# Design review: a minibinder for a cupin domain

The target was Cupin type-2 domain-containing protein.

Target sequence: MAIEPRLIVTDREADGTSVFVTDKPAAPTTIAAFPGTFYTMWGTDDGGTTVGTEPHEPKTFPFFPGPGGTRVLFLRFAPHSSEPEPTGDPDATAAEGAEKLPGLLDVFEADNPGMHTTDSIDYGVCLEGELHLELDDGKEVKLTPGALVVQQGTRHAWHNKSDKPALMCYVLIGASREG

Starting binder sequence: SDEEEEKELEEKVEKAEEAEEKYKKKYREAGASDSSEGKKFTAMALMAYQLAQSFKYRLKKVRERQ

Computed backbone of the complex, before any changes:
Amino acid sequence: MAIEPRLIVTDREADGTSVFVTDKPAAPTTIAAFPGTFYTMWGTDDGGTTVGTEPHEPKTFPFFPGPGGTRVLFLRFAPHSSEPEPTGDPDATAAEGAEKLPGLLDVFEADNPGMHTTDSIDYGVCLEGELHLELDDGKEVKLTPGALVVQQGTRHAWHNKSDKPALMCYVLIGASREG
Amino acid sequence: SDEEEEKELEEKVEKAEEAEEKYKKKYREAGASDSSEGKKFTAMALMAYQLAQSFKYRLKKVRERQ
Repeated sequence: MAIEPRLIVTDREADGTSVFVTDKPAAPTTIAAFPGTFYTMWGTDDGGTTVGTEPHEPKTFPFFPGPGGTRVLFLRFAPHSSEPEPTGDPDATAAEGAEKLPGLLDVFEADNPGMHTTDSIDYGVCLEGELHLELDDGKEVKLTPGALVVQQGTRHAWHNKSDKPALMCYVLIGASREG
Repeated sequence: SDEEEEKELEEKVEKAEEAEEKYKKKYREAGASDSSEGKKFTAMALMAYQLAQSFKYRLKKVRERQ
């Protein structure tokens, strides 16, 4: 049975009593430009965050955080065996991506599709299926459930070379780049 | 048949790779930038690439069956 992403959020009432304020299935998002399902679930503002004074609203966009910000998402990568529906309208495709997942498509290289680099530390955990992580010069590693990847702002791409969906949880932590 | 499917998939791979290269070229002609023009061609190149990867995988599976 496939894992269903679920979001549980805690907070405190005015008197300090801890409570659950959210318990729901995560909302899926799809765009034509990327074969997969995004579950953008939580995040914090750039510059760091505090707890204990006021409730935080989730900061889920732009897709990648600036320094000190965070984003948390699940991404279910469609298998290579799937047949995506063709689309021929570049304006509509770009507009959909900008509307539904602002900031995502901006980081991809046009000359090397799928390759991207962000100024972040990324933690990625494989939860279902298998997924390959590609770095420069064709270096790759296969991830299976339980694998945790730490990306230190490195250029990379993800590939689902299998015939089954792969599910990843990503935590993105915005960083300043030196050099 | 497997032979017919293989030939169809080979044609689909070729077509998807041609589309990918077409949109890469349009991106470079638009100035290779994060402008709205460049972003739309980046999106289309990504779609064409993913389509090609899907057909290549299916082609591999058809060839393994033969």

All structures and binding effects described here were computed rather than measured, so each should be read as a prediction.

## 1. L46W

L46W enlarged a leucine in the binder's second helix that lay against target F108 and P113. The mutation was predicted to impair binding, and the starting design remained the running best. The variant could not be placed reliably on the target. An indole ring may have been too bulky for the space that leucine occupied.

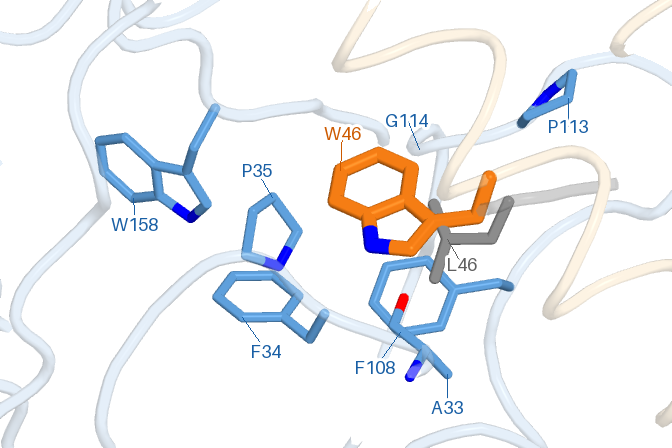
L46W near target F34, F108, P113 and W158, with the old side chain in gray, the new one in orange and target residues in blue. In every panel, a dashed line is a polar contact in that particular model; the description keeps to bonds found in a majority of the models.

## 2. A43L and Q53A

A43L and Q53A changed helix 2 together. Binder A43 had only grazed target A33, T93 and L105, while Q53 had just reached target H80. The pair ranked far better and became the running best.

L43 nestled against target A94 and L105, and A53 rested on H80. Binder Q50 gained a hydrogen bond to the target A33 backbone and S54 met target P84, although binder K39, M44 and M47 lost some packing. Leucine plausibly filled a nonpolar space that alanine had left open, but neither mutation was tested alone, so the credit belonged to the pair.

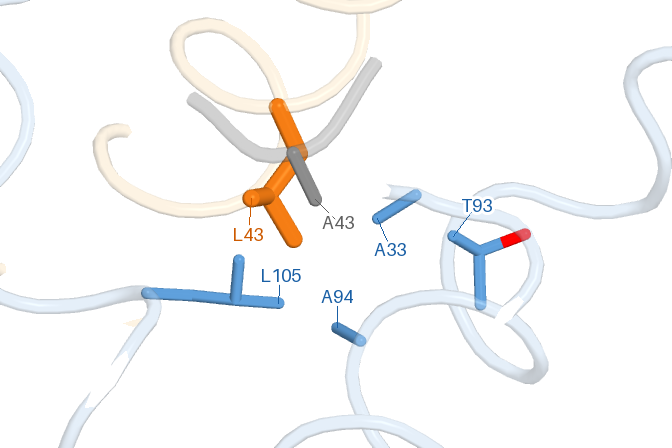
A43L among target A33, T93, A94 and L105.

## 3. M44R and Y49L

In helix 2, M44R replaced a methionine touching target P90, and Y49L replaced a tyrosine lying against target P113 and H159. The combination was computed to be strongly unfavorable and was dropped. The binder adopted a different pose, with R44 faintly touching P113 and L49 against P90. Adding charge at a nonpolar contact while removing an aromatic ring may have undermined the earlier arrangement.

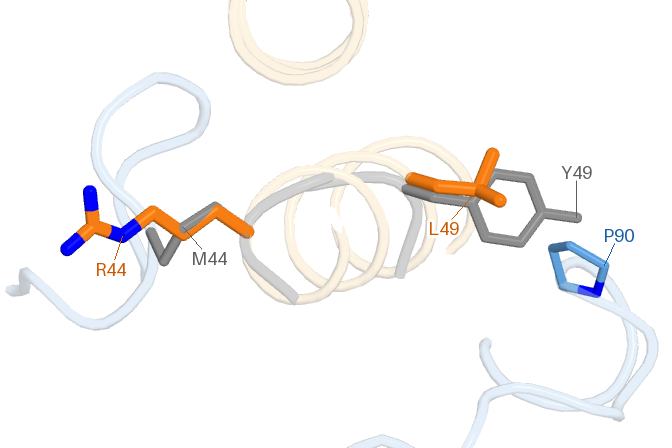
Y49L and M44R with target P90, the old binder superimposed on the new pose.

## 4. R58M

Binder R58, late in helix 2, had leaned on target E83 and formed a salt bridge with it. With R58M, the design was expected to be a much weaker binder, so arginine stayed. No dependable pose emerged. Methionine offered a long side chain without charge, suggesting that the ionic pairing mattered.

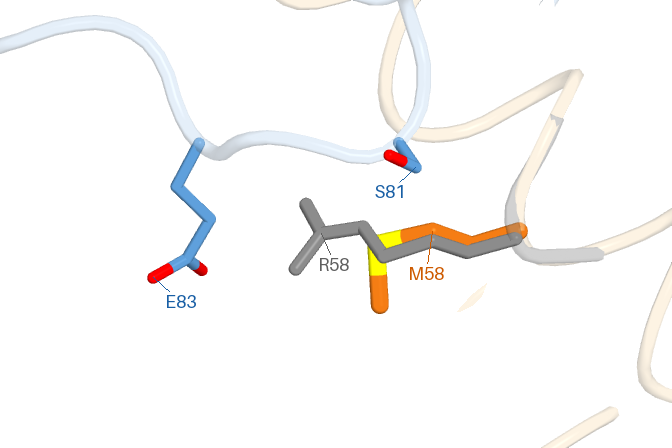
R58M beside target S81 and E83, the variant overlaid on the earlier design's pose.

## 5. F55Y

F55Y added a hydroxyl to a helix 2 ring that had no consistent contact with the target. Predicted binding was essentially unchanged, and the running best kept F55. Tyrosine found no lasting contact either, which probably explained why the extra polar group mattered so little.

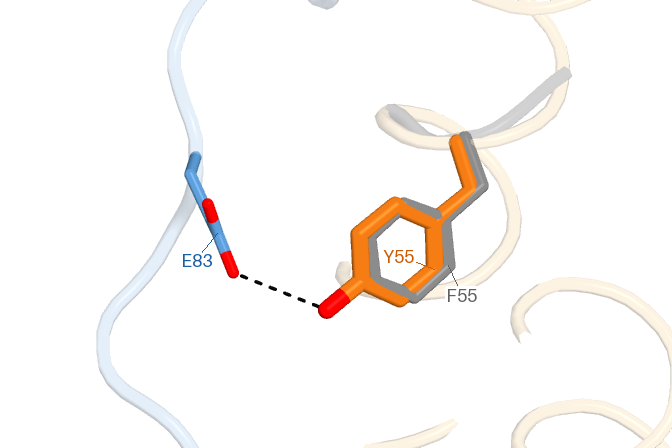
F55Y shown with target E83.

## 6. K39S and M47E

K39S removed a helix 2 lysine that formed a salt bridge with target D106. Further along the helix, M47E replaced a methionine resting on target A33, T87 and T93. This variant was far inferior by the score and was set aside.

Its placement on the target was uncertain. Losing the charge pair could have been costly, as could pressing a carboxylate against an uncharged patch, and the trial did not separate these effects.

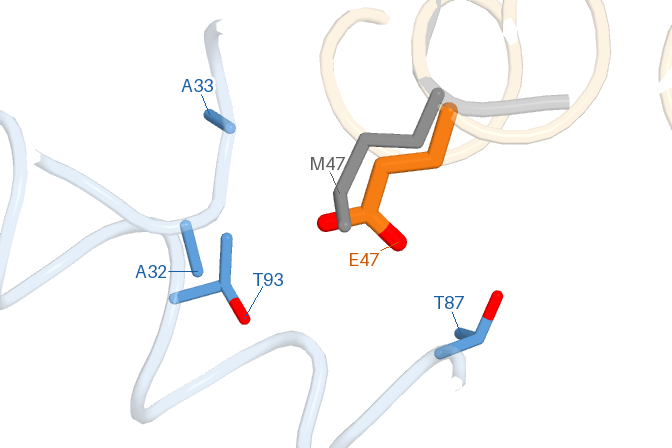
M47E near target A32, A33, T87 and T93.

## 7. A53E

A53E put an acidic side chain in helix 2 where alanine touched target H80. It ranked about level with the running best and was not adopted. E53 still lay against H80, while binder Y49 lost its contact with target H159. Position 53 apparently had room for a longer, charged residue but gained nothing evident from it.

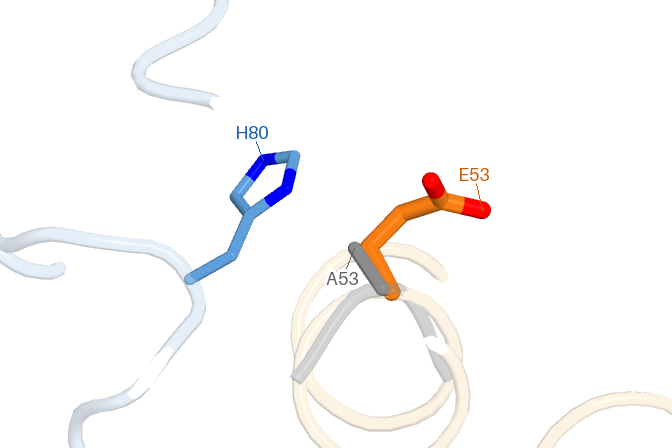
A53E next to target H80.

## 8. Y57Q

The ring of binder Y57, late in helix 2, had spread across target H80, S81, S162 and D163. Y57Q was predicted to impair binding severely, and tyrosine was retained.

Q57 touched target H80, S81 and K161 and hydrogen-bonded to the K161 backbone, while binder K61 gained a salt bridge with target D163. However, binder L43 lost target L105, Q50 lost its bond to target A33, and S54 lost target P84. The new polar contacts seemingly could not replace a broad ring that helped seat the whole helix.

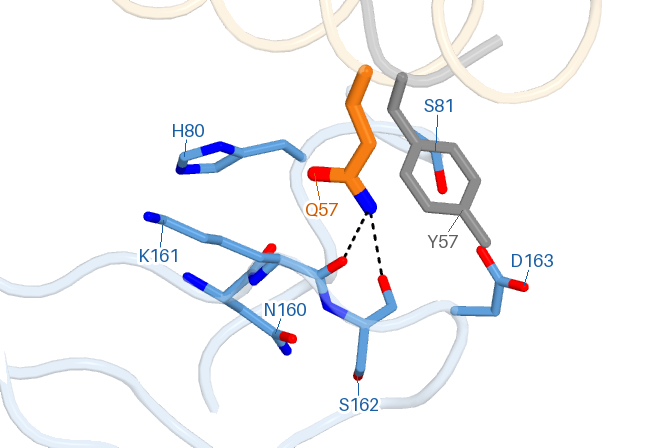
Y57Q among target H80, S81, K161, S162 and D163.

## 9. L51A

L51A shortened a helix 2 leucine that pressed on target P84. The mutation was computed to be favorable and joined A43L and Q53A in the running best. Alanine still reached P84, and binder R58 picked up a contact with target S81. The smaller side chain may have let the helix settle more comfortably against this target loop.

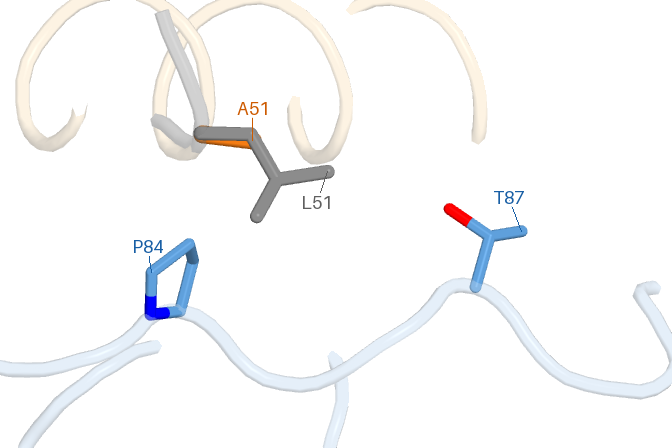
L51A with target P84 and T87.

## 10. A45F

Binder A45 in helix 2 had only brushed target A110 and P113. A45F ranked far worse than the running best and was discarded.

The phenylalanine did reach target A110, D111 and P113. But binder E20 lost P113, and binder K24 lost both its packing against D111 and its hydrogen bond to that residue's backbone. The ring appeared to win its contacts by displacing helix 1 from the same loop.

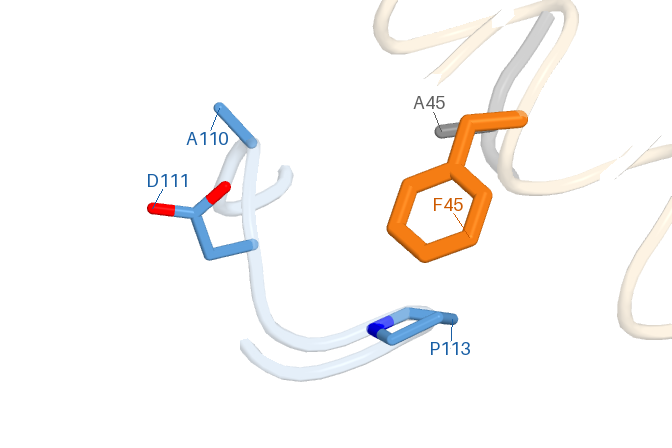
A45F beside target A110, D111 and P113.

## 11. E20M

E20M exchanged a helix 1 glutamate lying against target P113 for an uncharged residue. The effect was computed to be roughly neutral, and E20 stayed. Methionine preserved the P113 contact, which suggested that this contact relied on the side chain's carbon atoms more than on its charge.

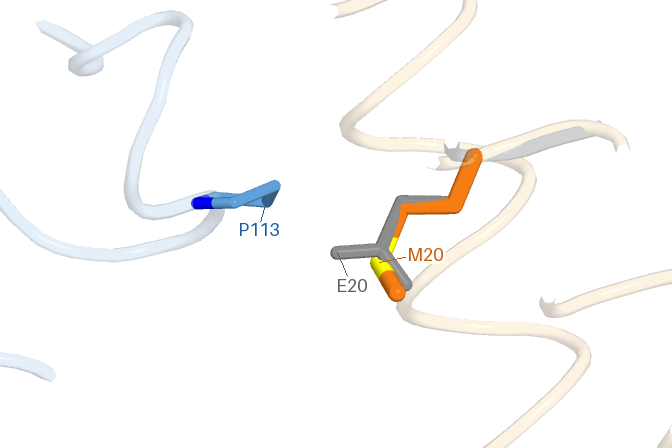
E20M alongside target P113.

## 12. K40S

Early in helix 2, binder K40 had stretched along target P90 and D91, forming a salt bridge with the aspartate. The K40S variant was expected to be a far weaker binder and was not kept. Modelling gave it no well-defined pose. Serine presumably lacked both the reach to cover P90 and the charge to pair with D91.

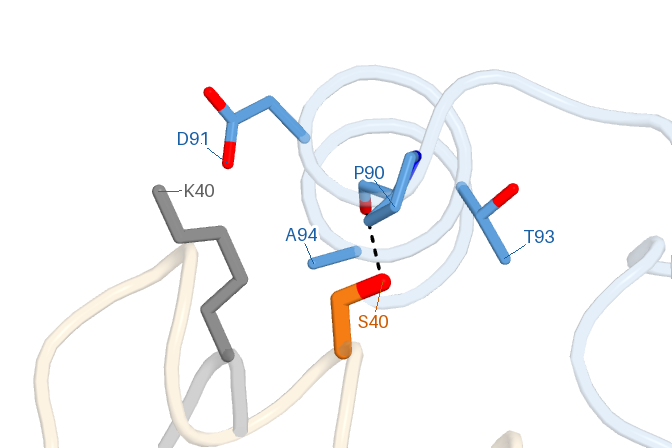
K40S near target P90, D91, T93 and A94.

## 13. T42W

T42W introduced a large aromatic residue where a helix 2 threonine sat against target F108 and A110. By the score it was greatly inferior, leaving the running best unchanged. No trustworthy pose was available to show why, but the indole probably could not fit where the compact threonine had.

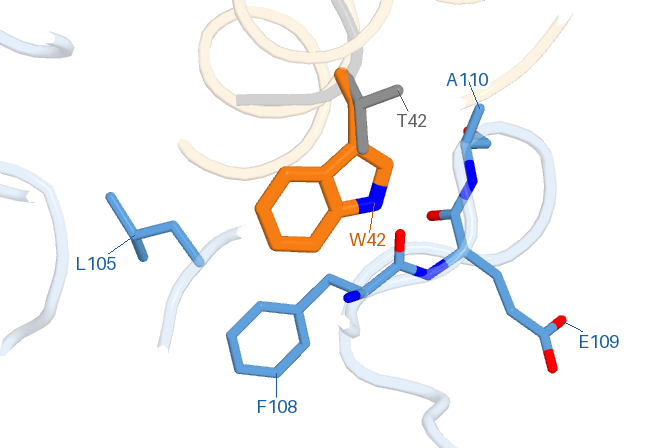
T42W with target L105, F108, E109 and A110, the variant superimposed on the earlier design's pose.

## 14. E20Y and Y27K

E20Y and Y27K both altered helix 1, where E20 touched target P113 and Y27 touched target A110. Together they were predicted to impair binding heavily, and neither was carried forward.

The bound arrangement was unresolved. The earlier tolerance of E20M argued against the loss of negative charge as the cause. A bulky ring at position 20, the replacement of the ring at 27 with lysine, or both could have been responsible.

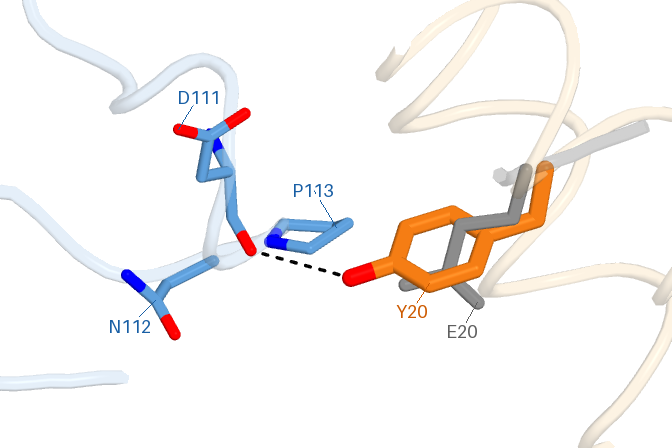
E20Y near target D111, N112 and P113.

## 15. K24N

Binder K24 in helix 1 had lain across target D111 and P113 and donated a hydrogen bond to the D111 backbone. K24N was computed to be highly unfavorable, so lysine remained. The variant had no reliable placement. Although asparagine could also donate hydrogen bonds, it was probably too short to reproduce the lysine's reach and packing.

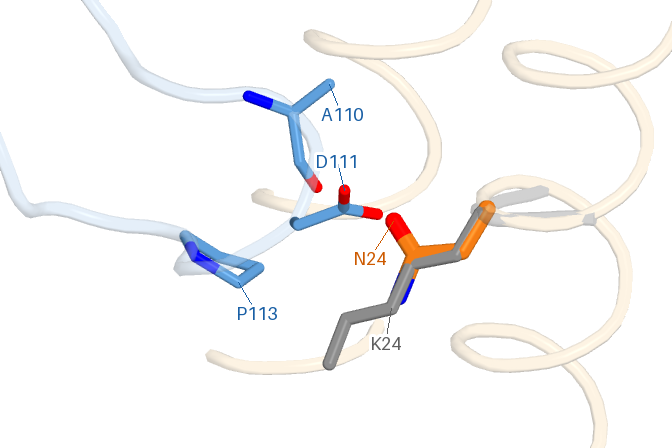
K24N with target A110, D111 and P113, the variant overlaid on the earlier design's pose.

## 16. Y49L

Y49L, this time alone, removed the helix 2 ring that contacted target P113 and H159. It ranked worse, and the running best kept its tyrosine.

Leucine held on to P113 but not H159, and binder R58 lost its contact with target S81. The ring likely covered this surface better. The H159 contact was not a full explanation, however, since it had also disappeared with A53E at no clear cost.

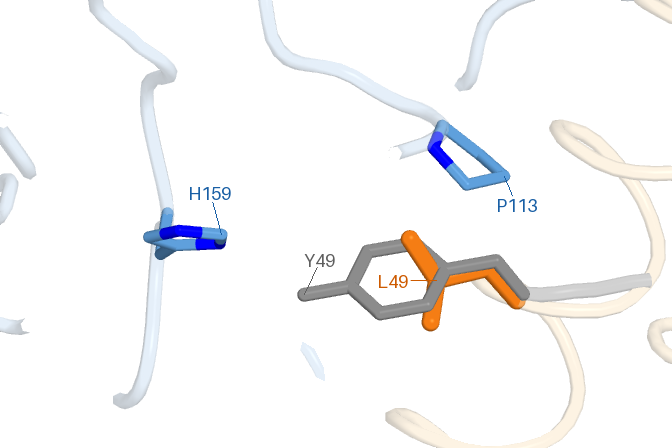
Y49L beside target P113 and H159.

## 17. K39E

K39E reversed the charge of the helix 2 lysine paired with target D106. The result was expected to be a much weaker binder and was rejected. E39 sat close to D106, while binder Y57 traded target K161 for D163 and binder R58 lost target S81. Replacing a salt bridge with repulsion between carboxylates was the likeliest cause.

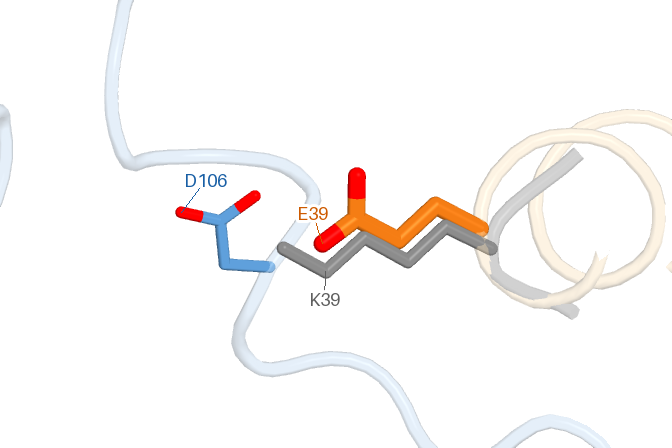
K39E next to target D106.

## 18. K24G and R28E

K24G and R28E changed the helix 1 residues that engaged target D111. K24 had bonded to its backbone and rested on it and on target P113, while R28 had formed a salt bridge with its side chain. The pair ranked far worse and was not retained.

No convincing pose was found. Glycine removed a side chain that K24N had already suggested was important, and may have loosened the helix. Glutamate could have repelled D111, but its share was not isolated.

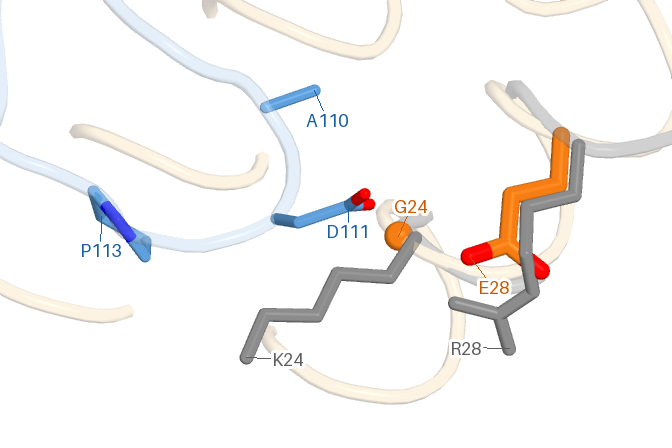
K24G and R28E near target A110, D111 and P113.

## The overall best design

The best design came from trial 9 and carried A43L, L51A and Q53A. It ranked far better than the start, and its interface was predicted with confidence.

Final binder sequence: SDEEEEKELEEKVEKAEEAEEKYKKKYREAGASDSSEGKKFTLMALMAYQAAASFKYRLKKVRERQ

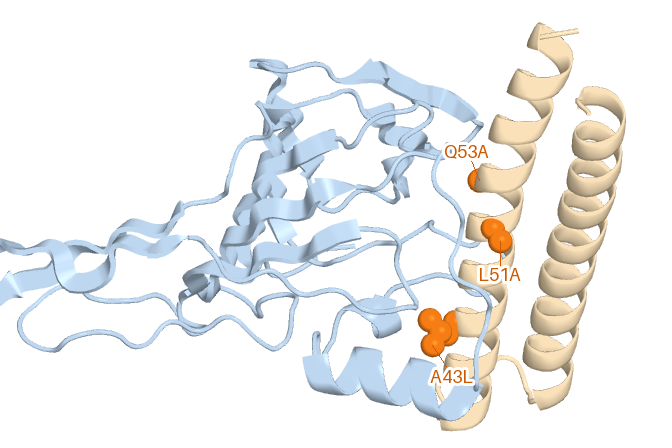
The whole final complex, with the target in pale blue, the binder in pale orange and the side chains that differ from the start as orange spheres.

## What this target wanted from a binder

The predictions favored long, positively charged side chains facing the target's acidic residues: binder K39 at D106, K40 at D91 and R58 at E83. On helix 1, they favored K24 reaching the target D111 backbone. Binder Y27 and R28 held the same loop, though each was changed only alongside another mutation.

Along helix 2, the preferred packing depended on size. The predictions favored leucine at 46 against target F108 and P113, compact threonine at 42, and alanine at 45 and 51. Leucine at 43, facing target A94 and L105, was favored together with alanine at 53. Tyrosine was preferred at 49, against target P113 and H159, and at 57, across the target's H80 and S162 loops. In the final model, binder M44 and M47 added nonpolar contacts, while Q50 and S54 hydrogen-bonded to the target backbone.

Binder positions 20, 53 and 55 each tolerated a substitution without predicted gain. The predictions argued against large rings at 42, 45 or 46, shorter side chains at 24, 40, 49 or 57, and removing or reversing the positive charges that met the target's carboxylates.